Engineer: The target is a TfoX C-terminal domain-containing protein from Pseudomonadota.

Target sequence: MLDAYEKQPKRLRELNGFGPRSEEILAEVGIYSVEDFMAIDPYVLYAKIKPMKGMGLNSIYSIIGARENISWIEIKNTRKEEILMVLDDMGLAPK

Starting minibinder: SLRELRETAREIRELADEIVREFGGDREFRRRLERFQDAFNERDPDMEDVVKKLRKAKRVLRAGDFSDEARRAFKRLKQLLLRYLKLRRQQ

The two are predicted to dock like this:
Amino acid sequence: MLDAYEKQPKRLRELNGFGPRSEEILAEVGIYSVEDFMAIDPYVLYAKIKPMKGMGLNSIYSIIGARENISWIEIKNTRKEEILMVLDDMGLAPK
Amino acid sequence: SLRELRETAREIRELADEIVREFGGDREFRRRLERFQDAFNERDPDMEDVVKKLRKAKRVLRAGDFSDEARRAFKRLKQLLLRYLKLRRQQ
């Protein structure tokens, strides 16, 4: 059964928490499709977009939320400490 | 599961004790680890505080002249805490 595949959004802007601006940001780092977005490690993607102007910690919550179809607010509220530990190992965590 | 959560907590406590015992010659590193231990061993620990304290110990480890063995042990402690956080979320 391919129900999960058949329900996957066709455009990046259709992912949970994404819109046209999300498509623009991802295009700047070479991500143009939902398939490519789902294939890249979310922390690697965060590393690529973090240097861009206006990017902050909410971006990693948004990336994970869009991947899992969970609001970024719920990701933040339930997984912040886990995510911070991963980012810290990469040198990407806030001070 | 609750059993896995408790087992992971025990492993964290045992490894933190081992790290203090084996690599706590550096006073600042020992102090930061002991603050982590105190935070983790509270009756109702605040995981934000626990992670903050572990990160402070990591900064001392990174800045200092520590053996690869000490760095590997600390990395293992971080992995156990990450596992603990995931198990705790499932509760």

Analyst: All structures and binding effects discussed here are computed, not measured.

Engineer: The binder's K86, in helix 4, rests against target E82. K86I: keep or toss, binding-wise?

Analyst: Keep; predicted binding improves, and this becomes the baseline. Isoleucine only grazes E82, so the contacts don't explain the gain.

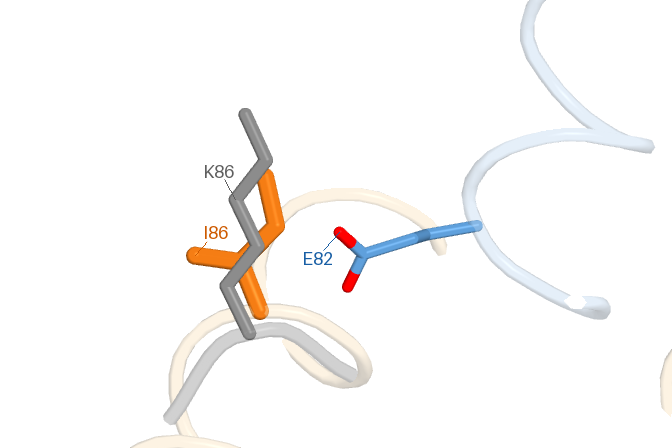
K86I beside target E82, with the old side chain gray, the new one orange and the target blue. These views use one predicted model apiece and draw its polar contacts as dashes; only those that persist from model to model count as bonds in the text.

Engineer: Binder E18, in helix 1, has no lasting target contact. Does E18R make the binder stick better?

Analyst: Yes, it improves predicted binding and is carried forward. Arginine makes no lasting contact either, though binder K78 gains a salt bridge to target D88. A more positive binder may suit this acidic site.

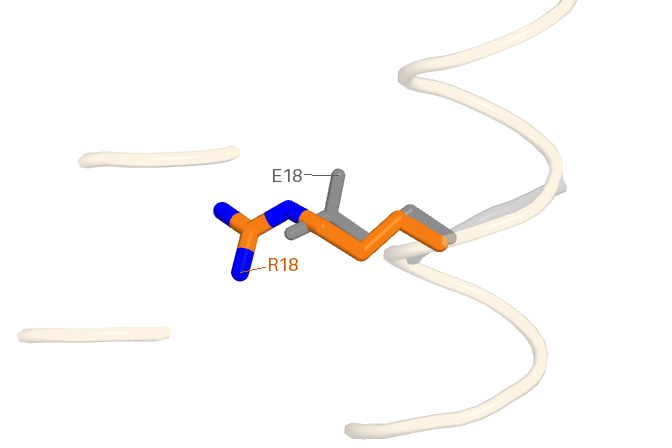
E18R, with no target residue near enough to draw.

Engineer: Binder R55, in helix 3, lies against target D88, salt-bridges it and hydrogen-bonds to the backbone of target P94. Does R55I undermine what the baseline does well?

Analyst: Yes, predicted binding falls sharply, so R55 stays. Isoleucine still touches D88 but can form neither polar link, which probably explains the loss.

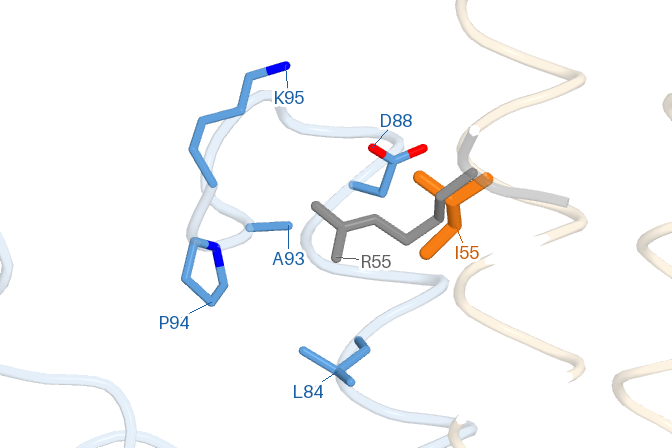
R55I near target L84, D88 and P94.

Engineer: Binder K58 touches target D88, with a salt bridge and a hydrogen bond to its backbone. Binder K78 touches target M85 and salt-bridges D88 and D89. After K58R/K78S, how well does this candidate bind?

Analyst: Better than before, by prediction, so both join the baseline. R58 salt-bridges both aspartates, while S78 only brushes M85. Binder L54 now meets M85, and binder R62 hydrogen-bonds to the backbones of D88 and D89, though binder E48 loses its salt bridge to target K80. Arginine's broad charged tip may suit the paired acids, but neither substitution can be credited alone.

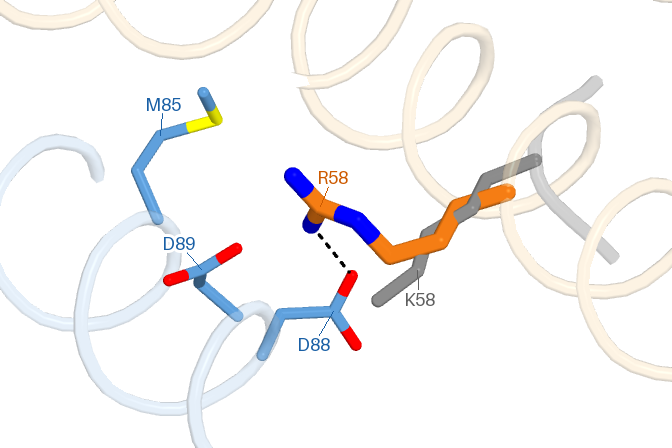
K58R near target M85, D88 and D89.

Engineer: R55M replaces the arginine that holds target D88 and P94. Keep or toss?

Analyst: Toss; predicted binding worsens. Methionine stays against D88, but its length and flexibility apparently cannot replace the salt bridge and backbone hydrogen bond.

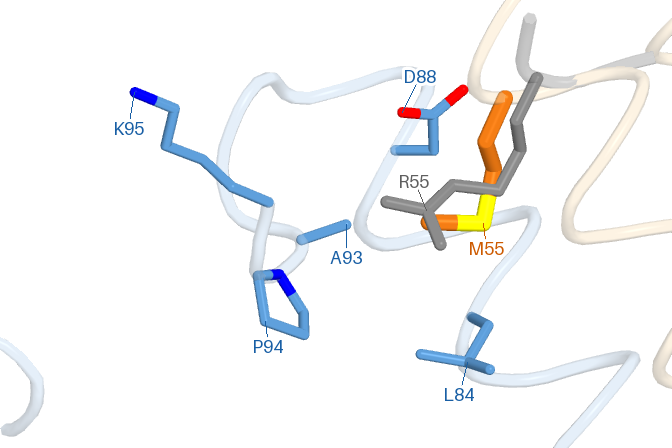
R55M near target L84, D88 and P94.

Engineer: Binder R58 pairs with target D88 and D89, and binder L85, in helix 4, lies against target E81 and E82. Does R58F/L85S make the binder stick better?

Analyst: No, predicted binding is far worse, and the baseline stands. The candidate cannot be placed reliably on the target, so its contacts are unknown. Losing the charge, the leucine's bulk or both could be responsible.

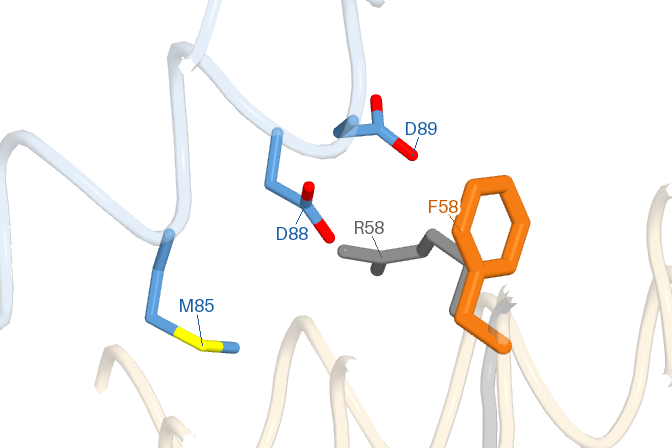
R58F near target M85, D88 and D89, with the candidate laid onto the earlier design's pose.

Engineer: Binder E48, in helix 3, touches target E81, putting like charges together. Does E48R undermine the baseline?

Analyst: No, it keeps pace in the predictions, though it isn't adopted. Arginine still touches E81 but forms no salt bridge. The repulsion it removes probably costs little.

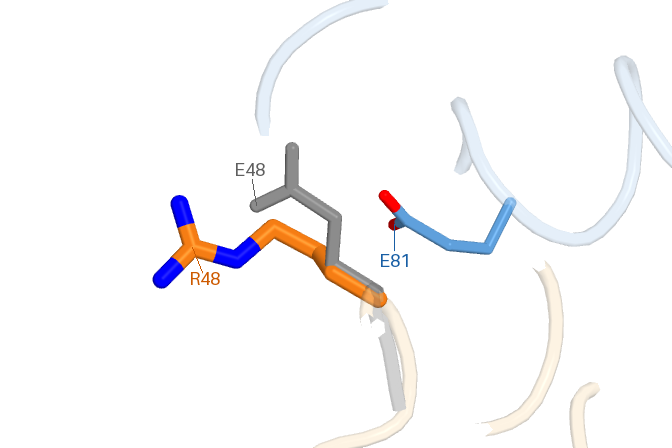
E48R beside target E81.

Engineer: R55K changes the residue linked to target D88 and the P94 backbone. How well does that candidate bind?

Analyst: Far less well, by prediction, so R55 stays. No dependable bound arrangement emerges. Positive charge alone seems insufficient; arginine's longer reach and forked hydrogen-bonding group may be needed to engage both partners.

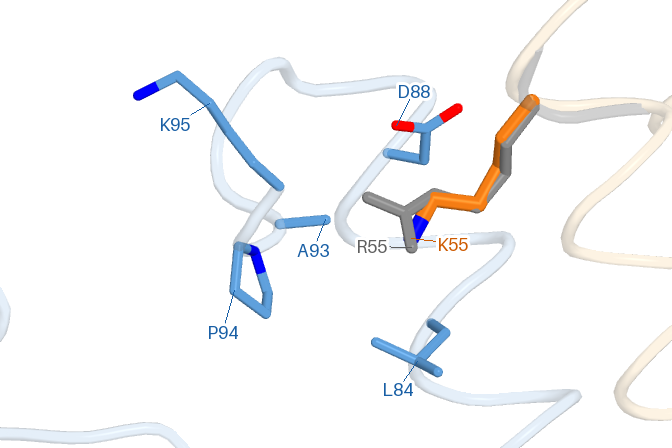
R55K near target D88 and P94, with the candidate laid onto the earlier design's pose.

Engineer: E48D shortens the acid resting against target E81. Keep or toss?

Analyst: Toss; computed binding worsens. Aspartate no longer rests on E81, yet its charge stays close. It probably gives up useful contact without escaping the repulsion.

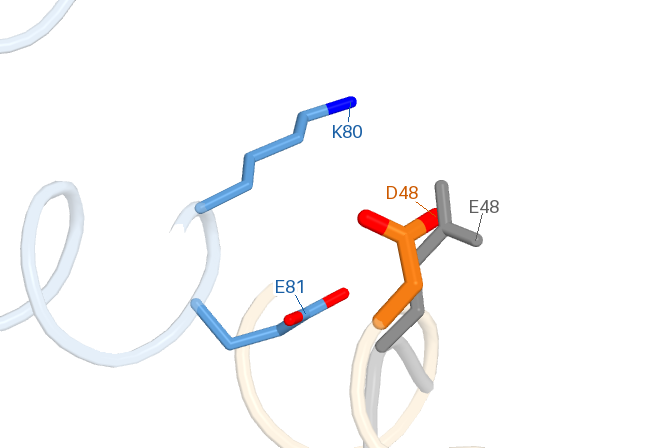
E48D near target K80 and E81.

Engineer: Binder L85 sits against target E81 and E82. Does L85Y make the binder stick better?

Analyst: No, it makes predicted binding much worse and is dropped. Tyrosine touches E82 and hydrogen-bonds to the backbone of target T78, but the binder shifts, and its R55 loses close packing with D88 and the bond to P94. The ring may be too bulky for the original fit.

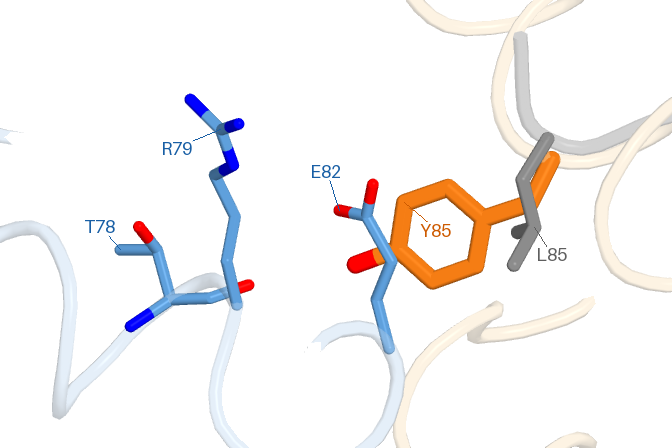
L85Y near target T78, R79 and E82, with the old binder laid onto the new pose.

Engineer: Binder K75, in helix 4, salt-bridges target D89. Does K75S undermine the baseline?

Analyst: No, predicted binding keeps pace, and the baseline is unchanged. Serine makes no persistent contact. The bridge seems dispensable, perhaps because binder R58 also pairs with D89.

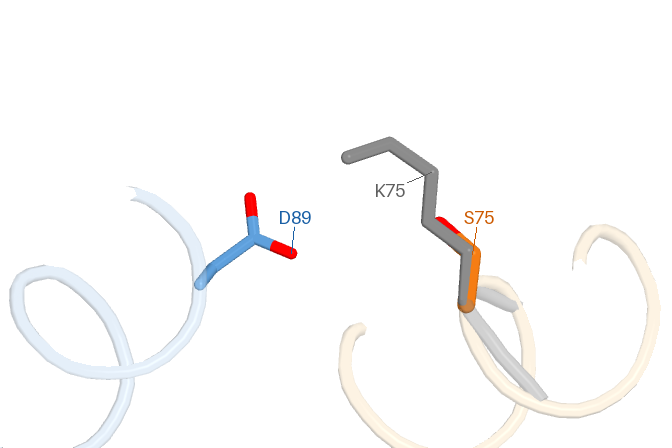
K75S beside target D89.

Engineer: On the present baseline, binder R55 still holds target D88 and P94. After R55I in this setting, how well does it bind?

Analyst: Again far less well, by prediction, so arginine stays. Isoleucine touches target L84 and D88, and binder R59 takes over the links to D88 and P94. However, binder L54 leaves target M85, and binder R62 and K75 lose their links to D89. The rearrangement seems to cost contacts nearby.

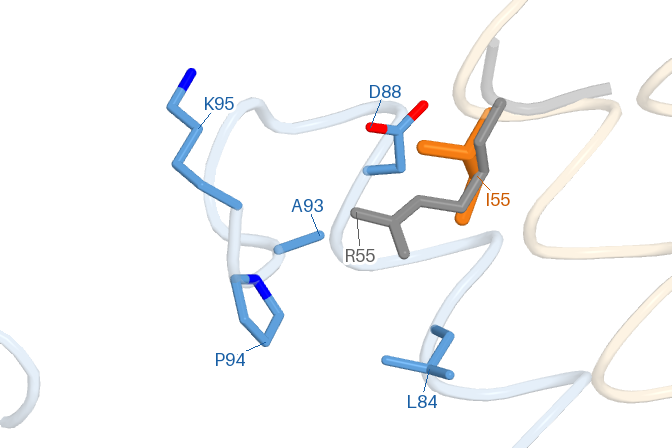
R55I near target L84, D88 and P94.

Engineer: Binder R62, in helix 3, hydrogen-bonds to the backbones of target D88 and D89. R62E: keep or toss?

Analyst: Toss; modelled binding worsens. Glutamate holds no stable contact. It cannot donate hydrogen bonds to backbone carbonyls, and the nearby acids probably repel it.

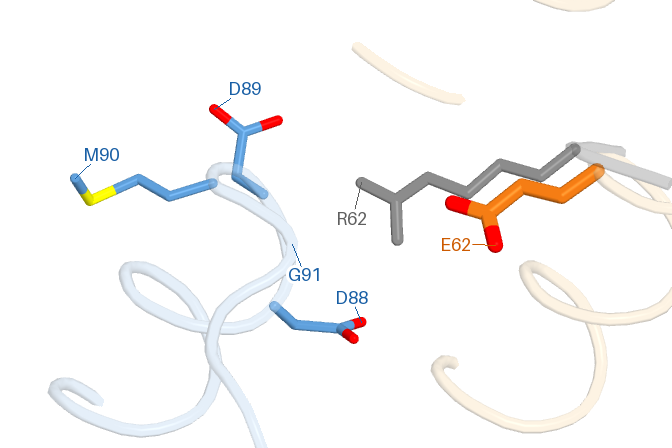
R62E near target D88, D89, M90 and G91.

Engineer: L85F replaces the leucine against target E81 and E82. Does it make the binder stick better?

Analyst: No, predicted binding is far worse, so leucine stays. Phenylalanine meets target E82 and M85, while binder I86 and R89 lose their packing against E82. As with tyrosine, a large ring seems to disturb neighboring contacts.

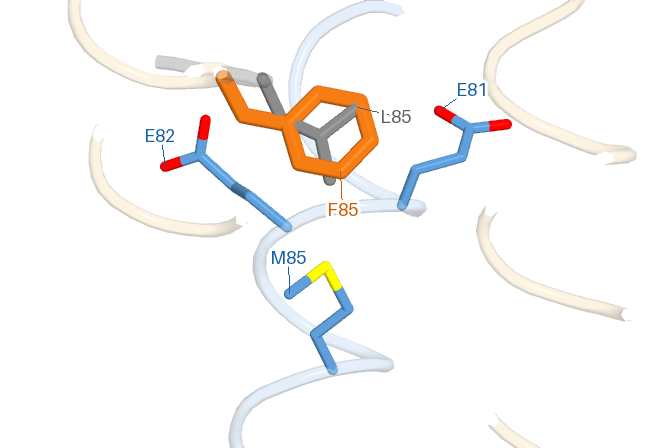
L85F near target E81, E82 and M85.

Engineer: E48Y replaces the glutamate touching target E81. Does it undermine the baseline?

Analyst: Yes, predicted binding declines, and it is dropped. Tyrosine spreads across target K80, E81 and L84, while binder R89 loses its packing against target E82. The contacts don't clearly explain the decline.

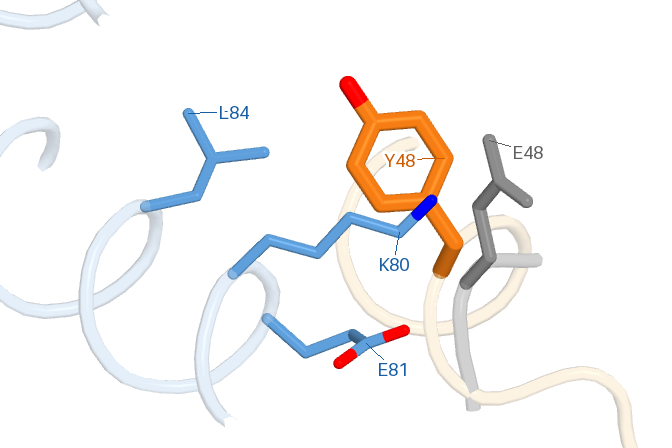
E48Y near target K80, E81 and L84.

Engineer: Binder E48 touches target E81, and binder R58 bridges target D88 and D89. After E48D/R58M, how well does it bind?

Analyst: Much less well, by prediction; neither is kept. D48 touches E81, and M58 touches D88 without salt bridges. Binder R55 loses its bond to P94 and pairs with E81. E48D alone does less harm, so losing R58 probably adds to the damage.

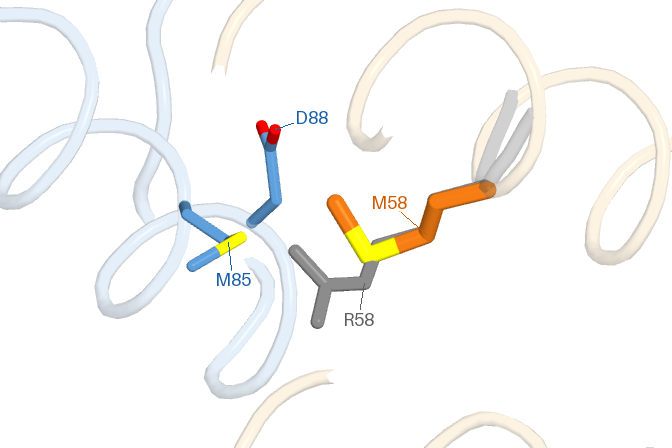
R58M near target M85 and D88, with the old binder laid onto the new pose.

Engineer: Binder V51, in helix 3, nestles against target E81 and M85. V51R: keep or toss?

Analyst: Toss; predicted binding worsens greatly. Arginine salt-bridges target E81 and D88 and touches L84 and M85, but binder L54 loses M85 and binder R62 loses its bond to D88. A long, charged side chain probably crowds a spot suited to a compact, nonpolar one.

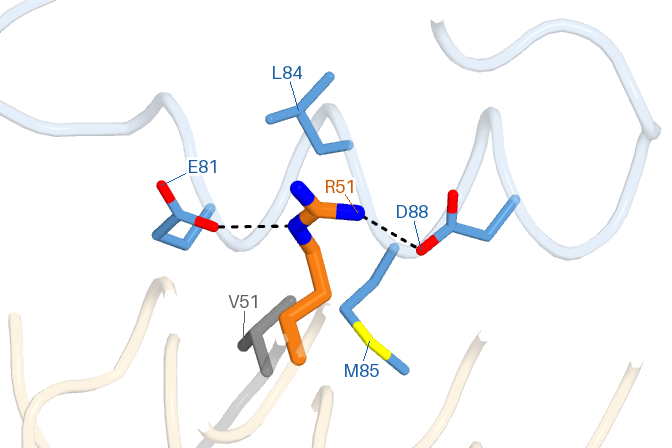
V51R near target E81, L84, M85 and D88.

Engineer: L85N puts an amide where leucine meets target E81 and E82. Does it make the binder stick better?

Analyst: No, predicted binding stays roughly where it was, and leucine is retained. Asparagine hydrogen-bonds to E82 and the binder shifts, bringing its E48 against target T78, R79 and the K80 backbone. These gains may offset packing lost by binder L54 and R55.

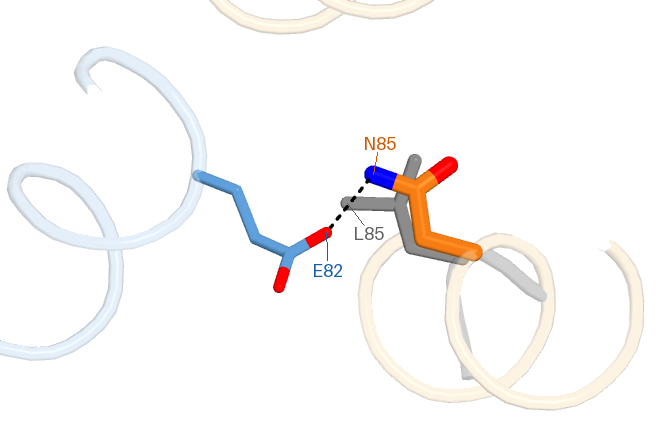
L85N beside target E82, with the old binder laid onto the new pose.

Engineer: Which design is best overall?

Analyst: The one carrying E18R/K58R/K78S/K86I, predicted to bind far better than the start, with a confidently modelled interface.

Final sequence: SLRELRETAREIRELADRIVREFGGDREFRRRLERFQDAFNERDPDMEDVVKKLRKARRVLRAGDFSDEARRAFKRLSQLLLRYLILRRQQ

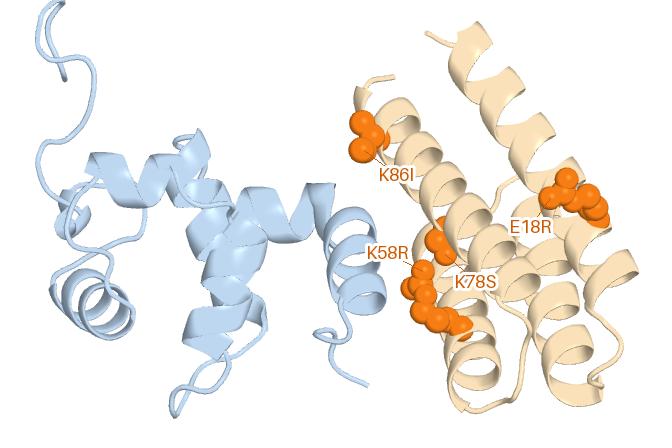
The final complex, with the target pale blue, the binder pale orange and the side chains that differ from the start as orange spheres.

Engineer: What does this target want from a binder?

Analyst: The predictions favor arginines along binder helix 3 facing the target's acidic helix: R55 for D88 and the P94 backbone, R58 for the D88 and D89 side chains, and R62 for their backbones. Even lysine is a poor replacement at 55. The K75 salt bridge appears optional, while positive charge at distant position 18 seems helpful.

They also favor nonpolar packing, with binder V51, L54 and L81 around target M85, and binder L82, L85 and I86 along target E82, which binder R89 salt-bridges. Binder position 85 tolerates asparagine, and 48 suits a long, flexible glutamate or arginine.

They disfavor replacing the interface arginines at 55, 58 and 62, as well as aromatic rings at 85, arginine at 51, and aspartate or tyrosine at 48. A new salt bridge or hydrogen bond does not guarantee better predicted binding when it displaces existing contacts.